User: The target is a bacterial DUF4031 domain-containing protein, and the binder is an antibody Fv.
Target sequence: MAVYVDPIREHPPFHDGNTLWCHMIADTEEELHAMAERIGMRREWYQGDHYDLRPAGRELALAYGAQEMSMRAMARPIG
Starting design: VH: QVQLVQSGAEVKKPGSSVKVSCKASGGNFEASQLSWVRQAPGQGLEWMGGIAVHADHGNYAQKFQGRVTITADESTSTAYMELSSLRSEDTAVYYCARDSIRTSGYREFDIWGQGTMVTVSS VL: DIQMTQSPSTLSASVGDRVTITCRASQSISSGLAWYQQKPGKAPKLLIYKASTLESGVPSRFSGSGSGTEFTLTISSLQPDDFATYYCQQGYSIFSTFGGGTKVEIK
How does it sit?

Reply: Nothing here is measured in a lab: structures and outcomes alike are computed. Numbering runs sequentially along each chain.

The heavy chain covers two helical stretches of the target and nearby loops. Heavy Gln33 hydrogen-bonds to target Tyr64 and the Arg38 backbone, while heavy His54 and His57 bond to the backbone of target Ile39 and Gly40, respectively. In CDR-H3, heavy Asp99 forms a salt bridge with target Arg38. Light Ile94 rests against target Glu37.

User: After heavy Thr103Met/Arg107Tyr, does binding go down?

Reply: Yes, predicted binding falls sharply. In CDR-H3, Thr103 makes a backbone hydrogen bond with target Ala63, and Arg107 sits near the like-charged target Arg38. Removing that repulsion sounds helpful, but the variant has no reliable pose, and neither change can be blamed alone.

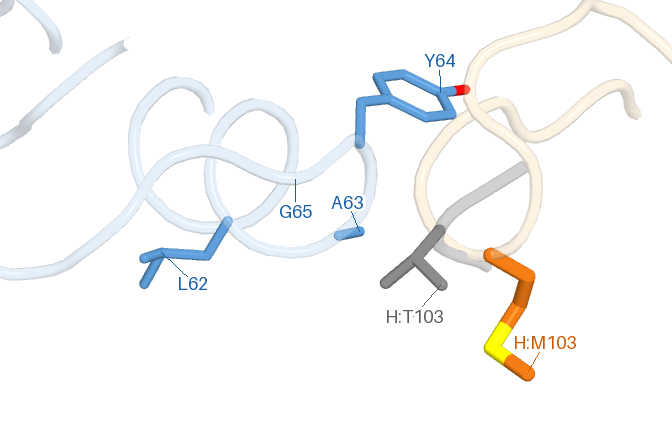
Heavy Thr103Met is overlaid on the earlier pose near target Ala63 and Tyr64, with the old side chain gray, the new one orange and target residues blue. These views use one predicted model apiece and draw its polar contacts as dashes; the text follows the consensus of the predictions, so the two can differ.

User: What's the verdict on heavy Gly105Ala?

Reply: Unfavourable, with weaker predicted binding. This CDR-H3 glycine only grazes target Arg38, whereas alanine makes a backbone hydrogen bond to it. The contacts don't explain the loss.

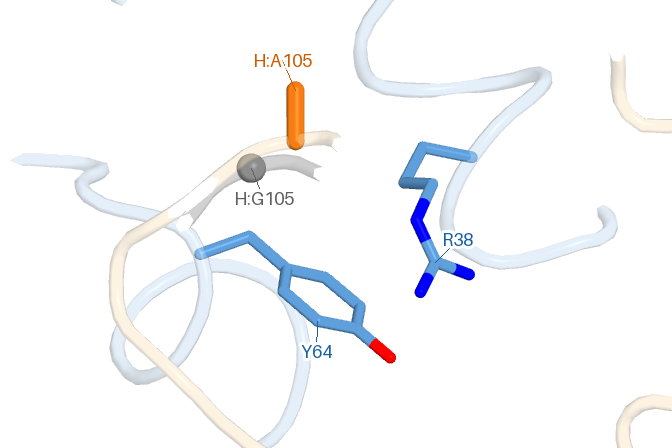
Heavy Gly105Ala is shown with target Arg38 and Tyr64.

User: Does heavy Ala52Leu/Thr103Ser strengthen binding?

Reply: No, modelled binding gets much weaker. Ala52 in CDR-H2 lies against target Gly40, where leucine may lack room. Serine could in principle keep the backbone bond to target Ala63, but no trustworthy pose emerges to check.

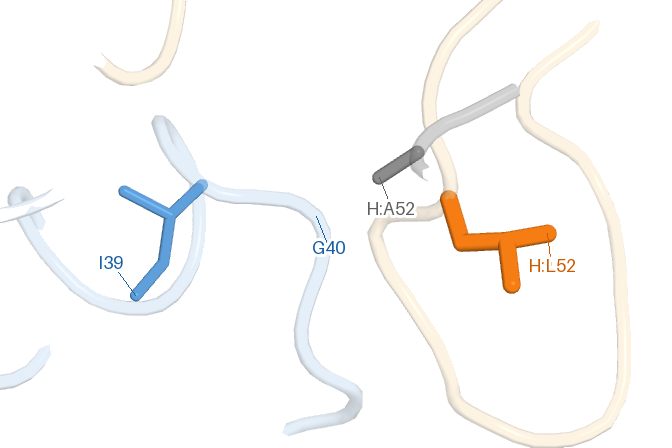
Heavy Ala52Leu is overlaid on the earlier pose beside target Ile39 and Gly40.

User: Is binding lower or higher after heavy His54Asn/Gly105His?

Reply: Far lower, by prediction, with no dependable pose. Besides its hydrogen bond, His54 in CDR-H2 packs against target Ala56, Gly57 and Leu60. Asparagine may cover that patch poorly, or histidine at heavy 105 may crowd the loop.

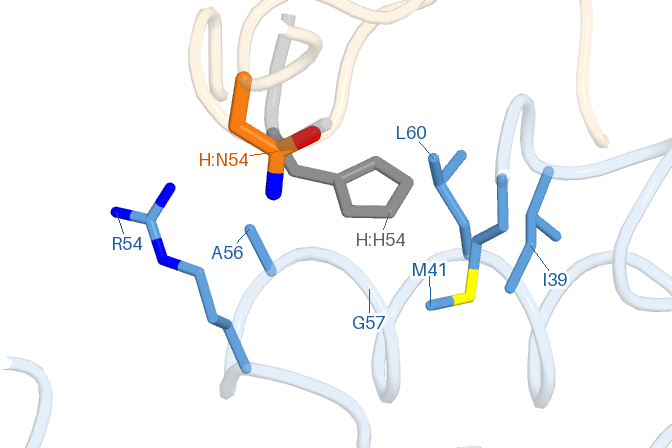
Heavy His54Asn is overlaid on the earlier pose near target Ile39, Ala56 and Leu60.

User: Does binding drop with heavy Glu30Tyr/His57Tyr?

Reply: Yes, a large drop is predicted. Glu30 in CDR-H1 just brushes target Ala56, while His57 in CDR-H2 bonds to target Gly40 and leans on Arg42. His57 has more to lose, but the pose is uncertain and the changes come together.

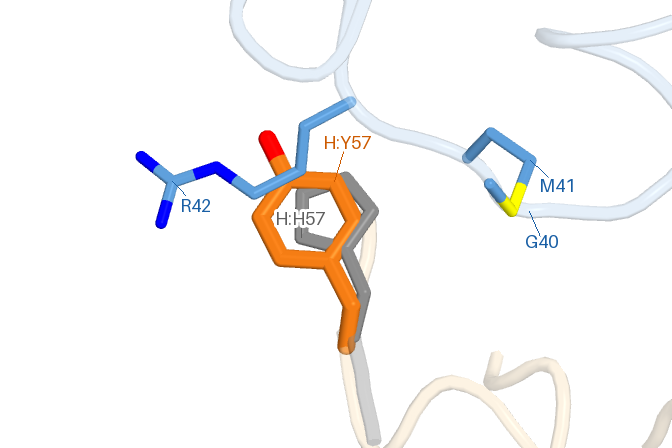
Heavy His57Tyr is shown with target Gly40, Met41 and Arg42.

User: How does heavy Ala52Ser/Thr103Lys fare?

Reply: Unfavourably: expected binding is weaker. The original residues touch target Gly40 and Ala63, and their replacements have no settled pose. Serine is small, so if position 52 is responsible, polarity may matter as well as size.

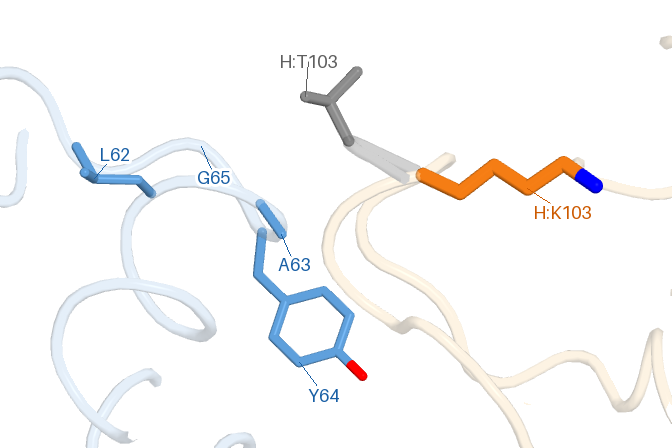
Heavy Thr103Lys is overlaid on the earlier pose near target Ala63 and Tyr64.

User: Does heavy Ala52Gln/Arg102Leu tighten binding?

Reply: No, predicted binding is much weaker, without a credible pose. Arg102 in CDR-H3 only skims target Ala63 and Tyr64. Three pairs replacing Ala52 now lose ground, suggesting that alanine suits the spot against target Gly40, though none isolates it.

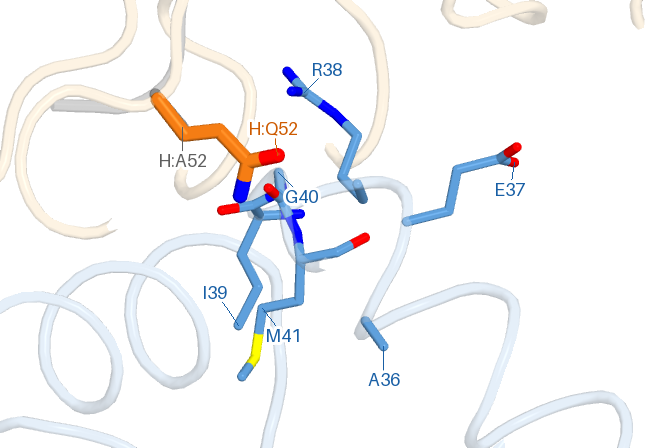
Heavy Ala52Gln is overlaid on the earlier pose near target Ile39 and Gly40.

User: Is binding lower or higher with heavy Ser100Thr/Ser104Gly?

Reply: Higher, as modelled, and this becomes the best design so far. In CDR-H3, Ser100's backbone bond to target Tyr64 fades to a light touch with threonine. Position 104, previously without steady contact, now bonds backbone to backbone with that tyrosine. Heavy Ile101 gains packing against target Leu60 and Tyr64, while heavy Thr103 loses its bond to Ala63. Glycine's flexibility may let the loop resettle, but the credit belongs to the pair.

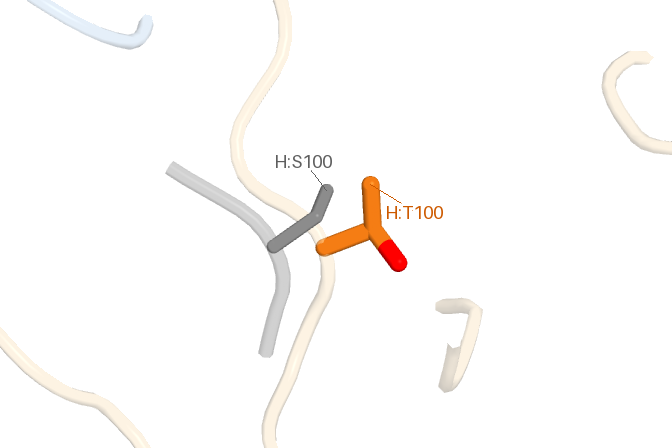
Heavy Ser100Thr is shown, with no target residue close enough to draw.

User: In the next round, does heavy Gly58Ala reduce binding?

Reply: No, predicted binding goes up instead, and the change joins the best design so far. Neither residue at this CDR-H2 position steadily touches the target, yet heavy Thr103 regains its bond to target Ala63. The effect is presumably indirect, perhaps because alanine restricts backbone motion.

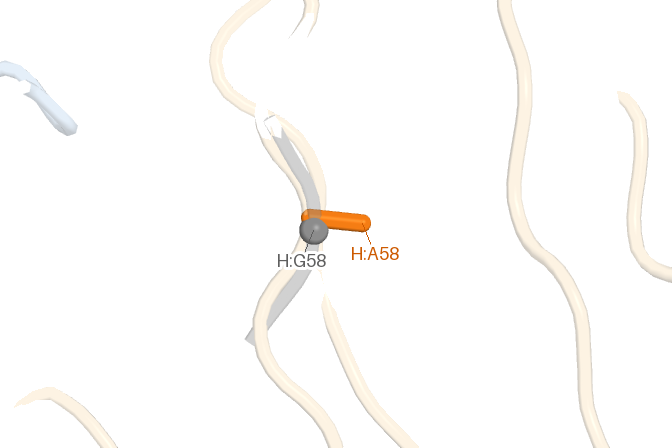
Heavy Gly58Ala is shown, with no target residue close enough to draw.

User: What's the verdict on heavy His54Phe?

Reply: Neutral: computed binding is about unchanged, so histidine stays. Phenylalanine keeps the packing against target Ile39, Ala56 and Gly57 and a backbone bond to target Arg54, and adds Leu60. It loses the hydrogen bond to Ile39, and heavy Gln33 stops packing there. A flat ring may matter more than that bond.

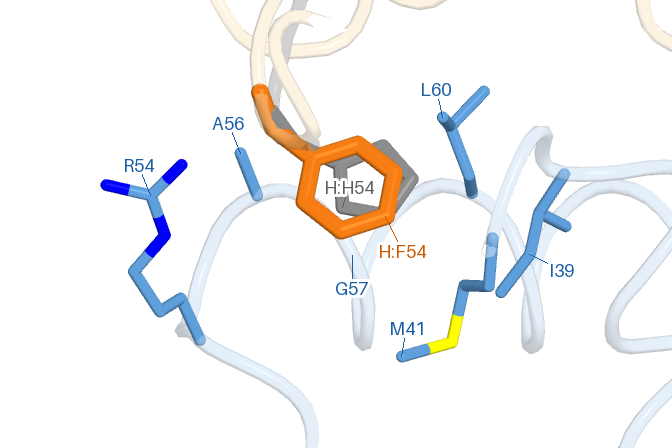
Heavy His54Phe is shown with target Ile39, Ala56, Gly57 and Leu60.

User: Does heavy Glu30Asp/His54Pro strengthen binding?

Reply: No, it is predicted to be far weaker, with no reliable pose. Glu30 hardly touches the target, so suspicion falls on proline, which bends the backbone and probably cannot reproduce histidine's packing. The pair leaves that unproven.

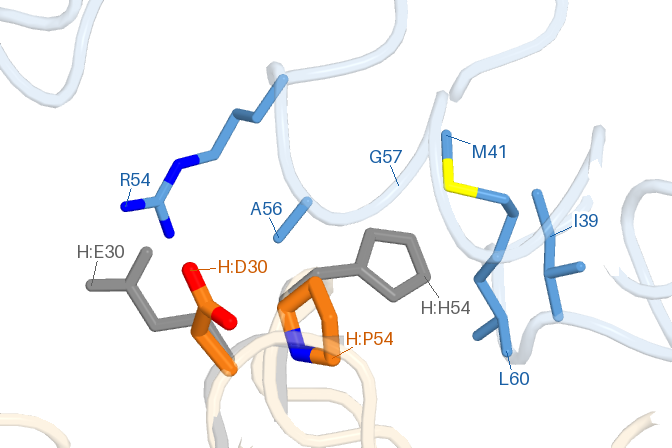
Heavy Glu30Asp/His54Pro is overlaid on the earlier pose near target Ile39, Arg54 and Ala56.

User: Is binding lower or higher after heavy Glu30Leu?

Reply: Neither; predicted binding is essentially the same, and glutamate stays. Leucine packs against target Ala56, but heavy Ala31 loses that contact. Target Arg54 also loses its bond with heavy His54 and a salt bridge with heavy Glu74. Gains and losses appear to cancel.

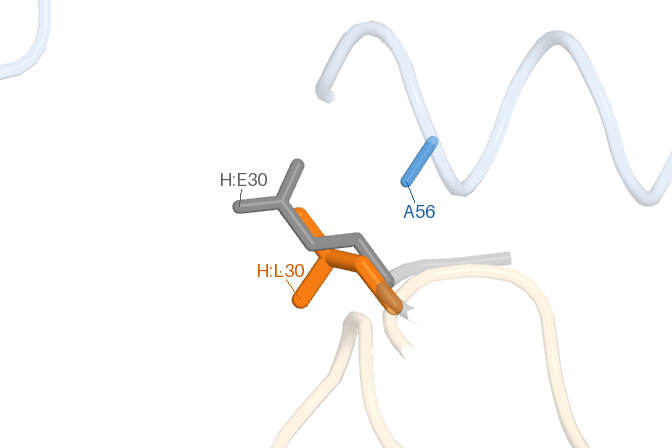
Heavy Glu30Leu is shown with target Ala56.

User: Does binding go down after heavy His54Asp?

Reply: Yes, steeply in the prediction, and the pose becomes uncertain. This change isolates the position. Aspartate likely puts a charge against a largely nonpolar patch while covering less of it. That fits phenylalanine being tolerated and the asparagine and proline pairs faring badly.

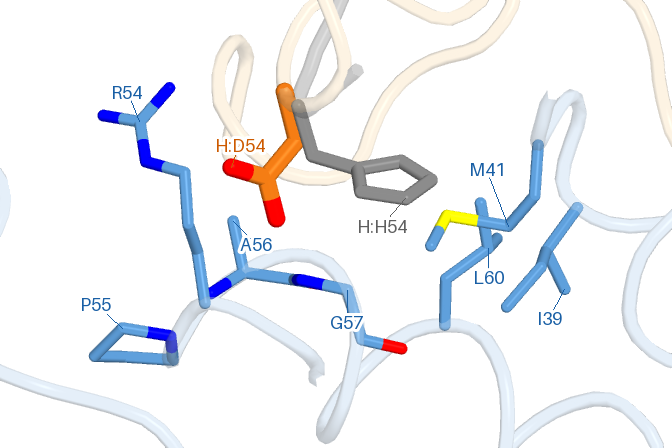
Heavy His54Asp is overlaid on the earlier pose near target Ile39, Ala56 and Leu60.

User: What about heavy Ala55Glu/Gly105Asp?

Reply: Strongly unfavourable for predicted binding. Ala55 in CDR-H2 rests on target Trp45, and Gly105 by now makes a backbone bond to target Arg38. Either acid might be costly to bury, but no convincing pose shows what happens.

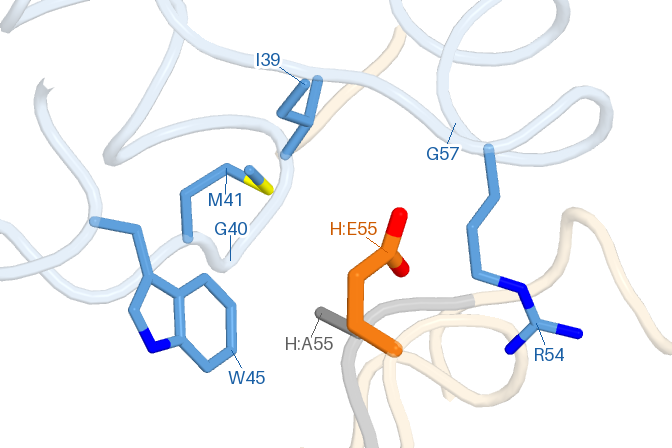
Heavy Ala55Glu is overlaid on the earlier pose near target Met41 and Trp45.

User: Does heavy Ala31Lys improve binding?

Reply: No, expected binding is much weaker, with no dependable pose. Ala31 in CDR-H1 fits against target Ala56 and Glu59. Lysine could in principle pair with the glutamate, but is probably too long for so close a contact.

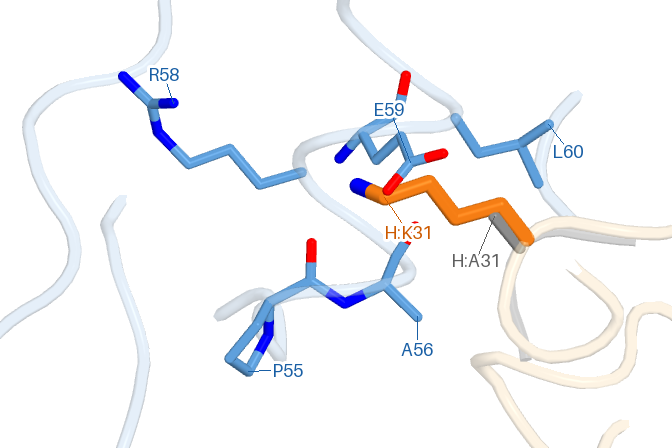
Heavy Ala31Lys is overlaid on the earlier pose near target Ala56 and Glu59.

User: Is binding lower or higher with heavy Thr103Pro/Gly105Ala?

Reply: Higher by prediction, making this the best design so far. Proline gives up the backbone bond to target Ala63 and only brushes residues 63 to 65. Alanine keeps the bond to target Arg38 and adds packing against Tyr64. Heavy Ile101 loses its Tyr64 contact, and heavy Glu74 its salt bridge.

Both changes may stiffen the loop. Gly105Ala alone lowers predicted binding in the starting design, so its value seems to depend on proline or the intervening changes.

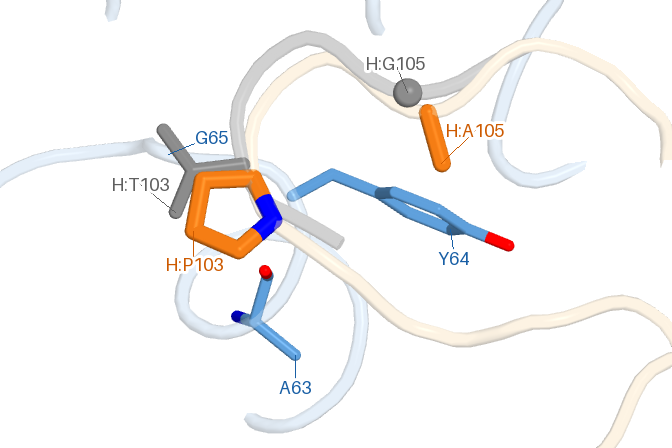
Heavy Thr103Pro/Gly105Ala is shown with target Ala63, Tyr64 and Gly65.

User: Does light Ile94Val lower binding?

Reply: No, modelled binding stays about level, and isoleucine remains. Both residues at this CDR-L3 position pack against target Glu37, so the extra carbon seems dispensable.

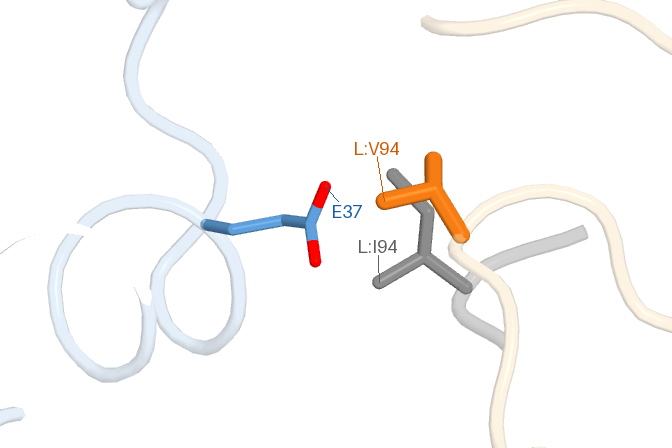
Light Ile94Val is shown with target Glu37.

User: Which design is best overall?

Reply: The one carrying heavy Gly58Ala/Ser100Thr/Thr103Pro/Ser104Gly/Gly105Ala. Its predicted binding is far better than the start's, though its modelled interface is only moderately certain.
Final design: VH: QVQLVQSGAEVKKPGSSVKVSCKASGGNFEASQLSWVRQAPGQGLEWMGGIAVHADHANYAQKFQGRVTITADESTSTAYMELSSLRSEDTAVYYCARDTIRPGAYREFDIWGQGTMVTVSS VL: DIQMTQSPSTLSASVGDRVTITCRASQSISSGLAWYQQKPGKAPKLLIYKASTLESGVPSRFSGSGSGTEFTLTISSLQPDDFATYYCQQGYSIFSTFGGGTKVEIK

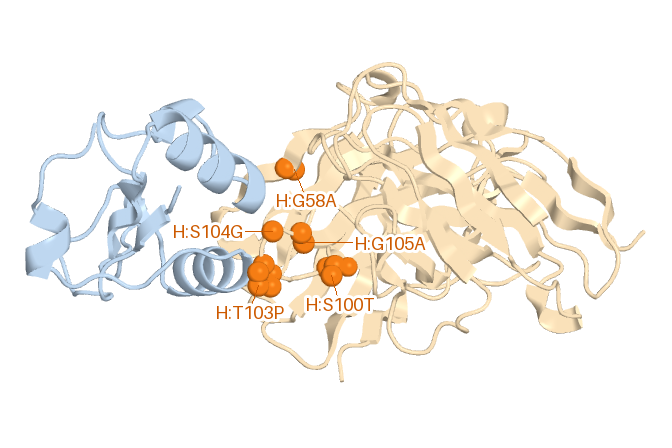
The final complex shows the target in pale blue, the binder in pale orange and the changed side chains as orange spheres.

User: What does this target want from a binder?

Reply: The predictions favour a heavy chain gripping target Arg38 and Tyr64. Heavy Gln33 bonds to both, and Asp99 supplies the counter-charge to the arginine. The backbones of heavy Thr100 and Gly104 bond to the tyrosine, and those of Ala105 and Tyr106 to the arginine. Heavy Ile101 covers target Leu60 and Ala63, and heavy Asn28 bonds to target Glu59. Several of these are never varied, so they rest on contacts alone.

Heavy 54 appears to need a flat ring, histidine or phenylalanine. Alanine looks safest at heavy 31 and, on evidence from pairs only, at 52 and 55, as does histidine at 57. The predictions disfavour aspartate at heavy 54, lysine at 31 and probably other bulky or charged residues at these close contacts. The predicted gains come from modest changes that seem to shape the loops: alanine at heavy 58, and the paired changes in CDR-H3.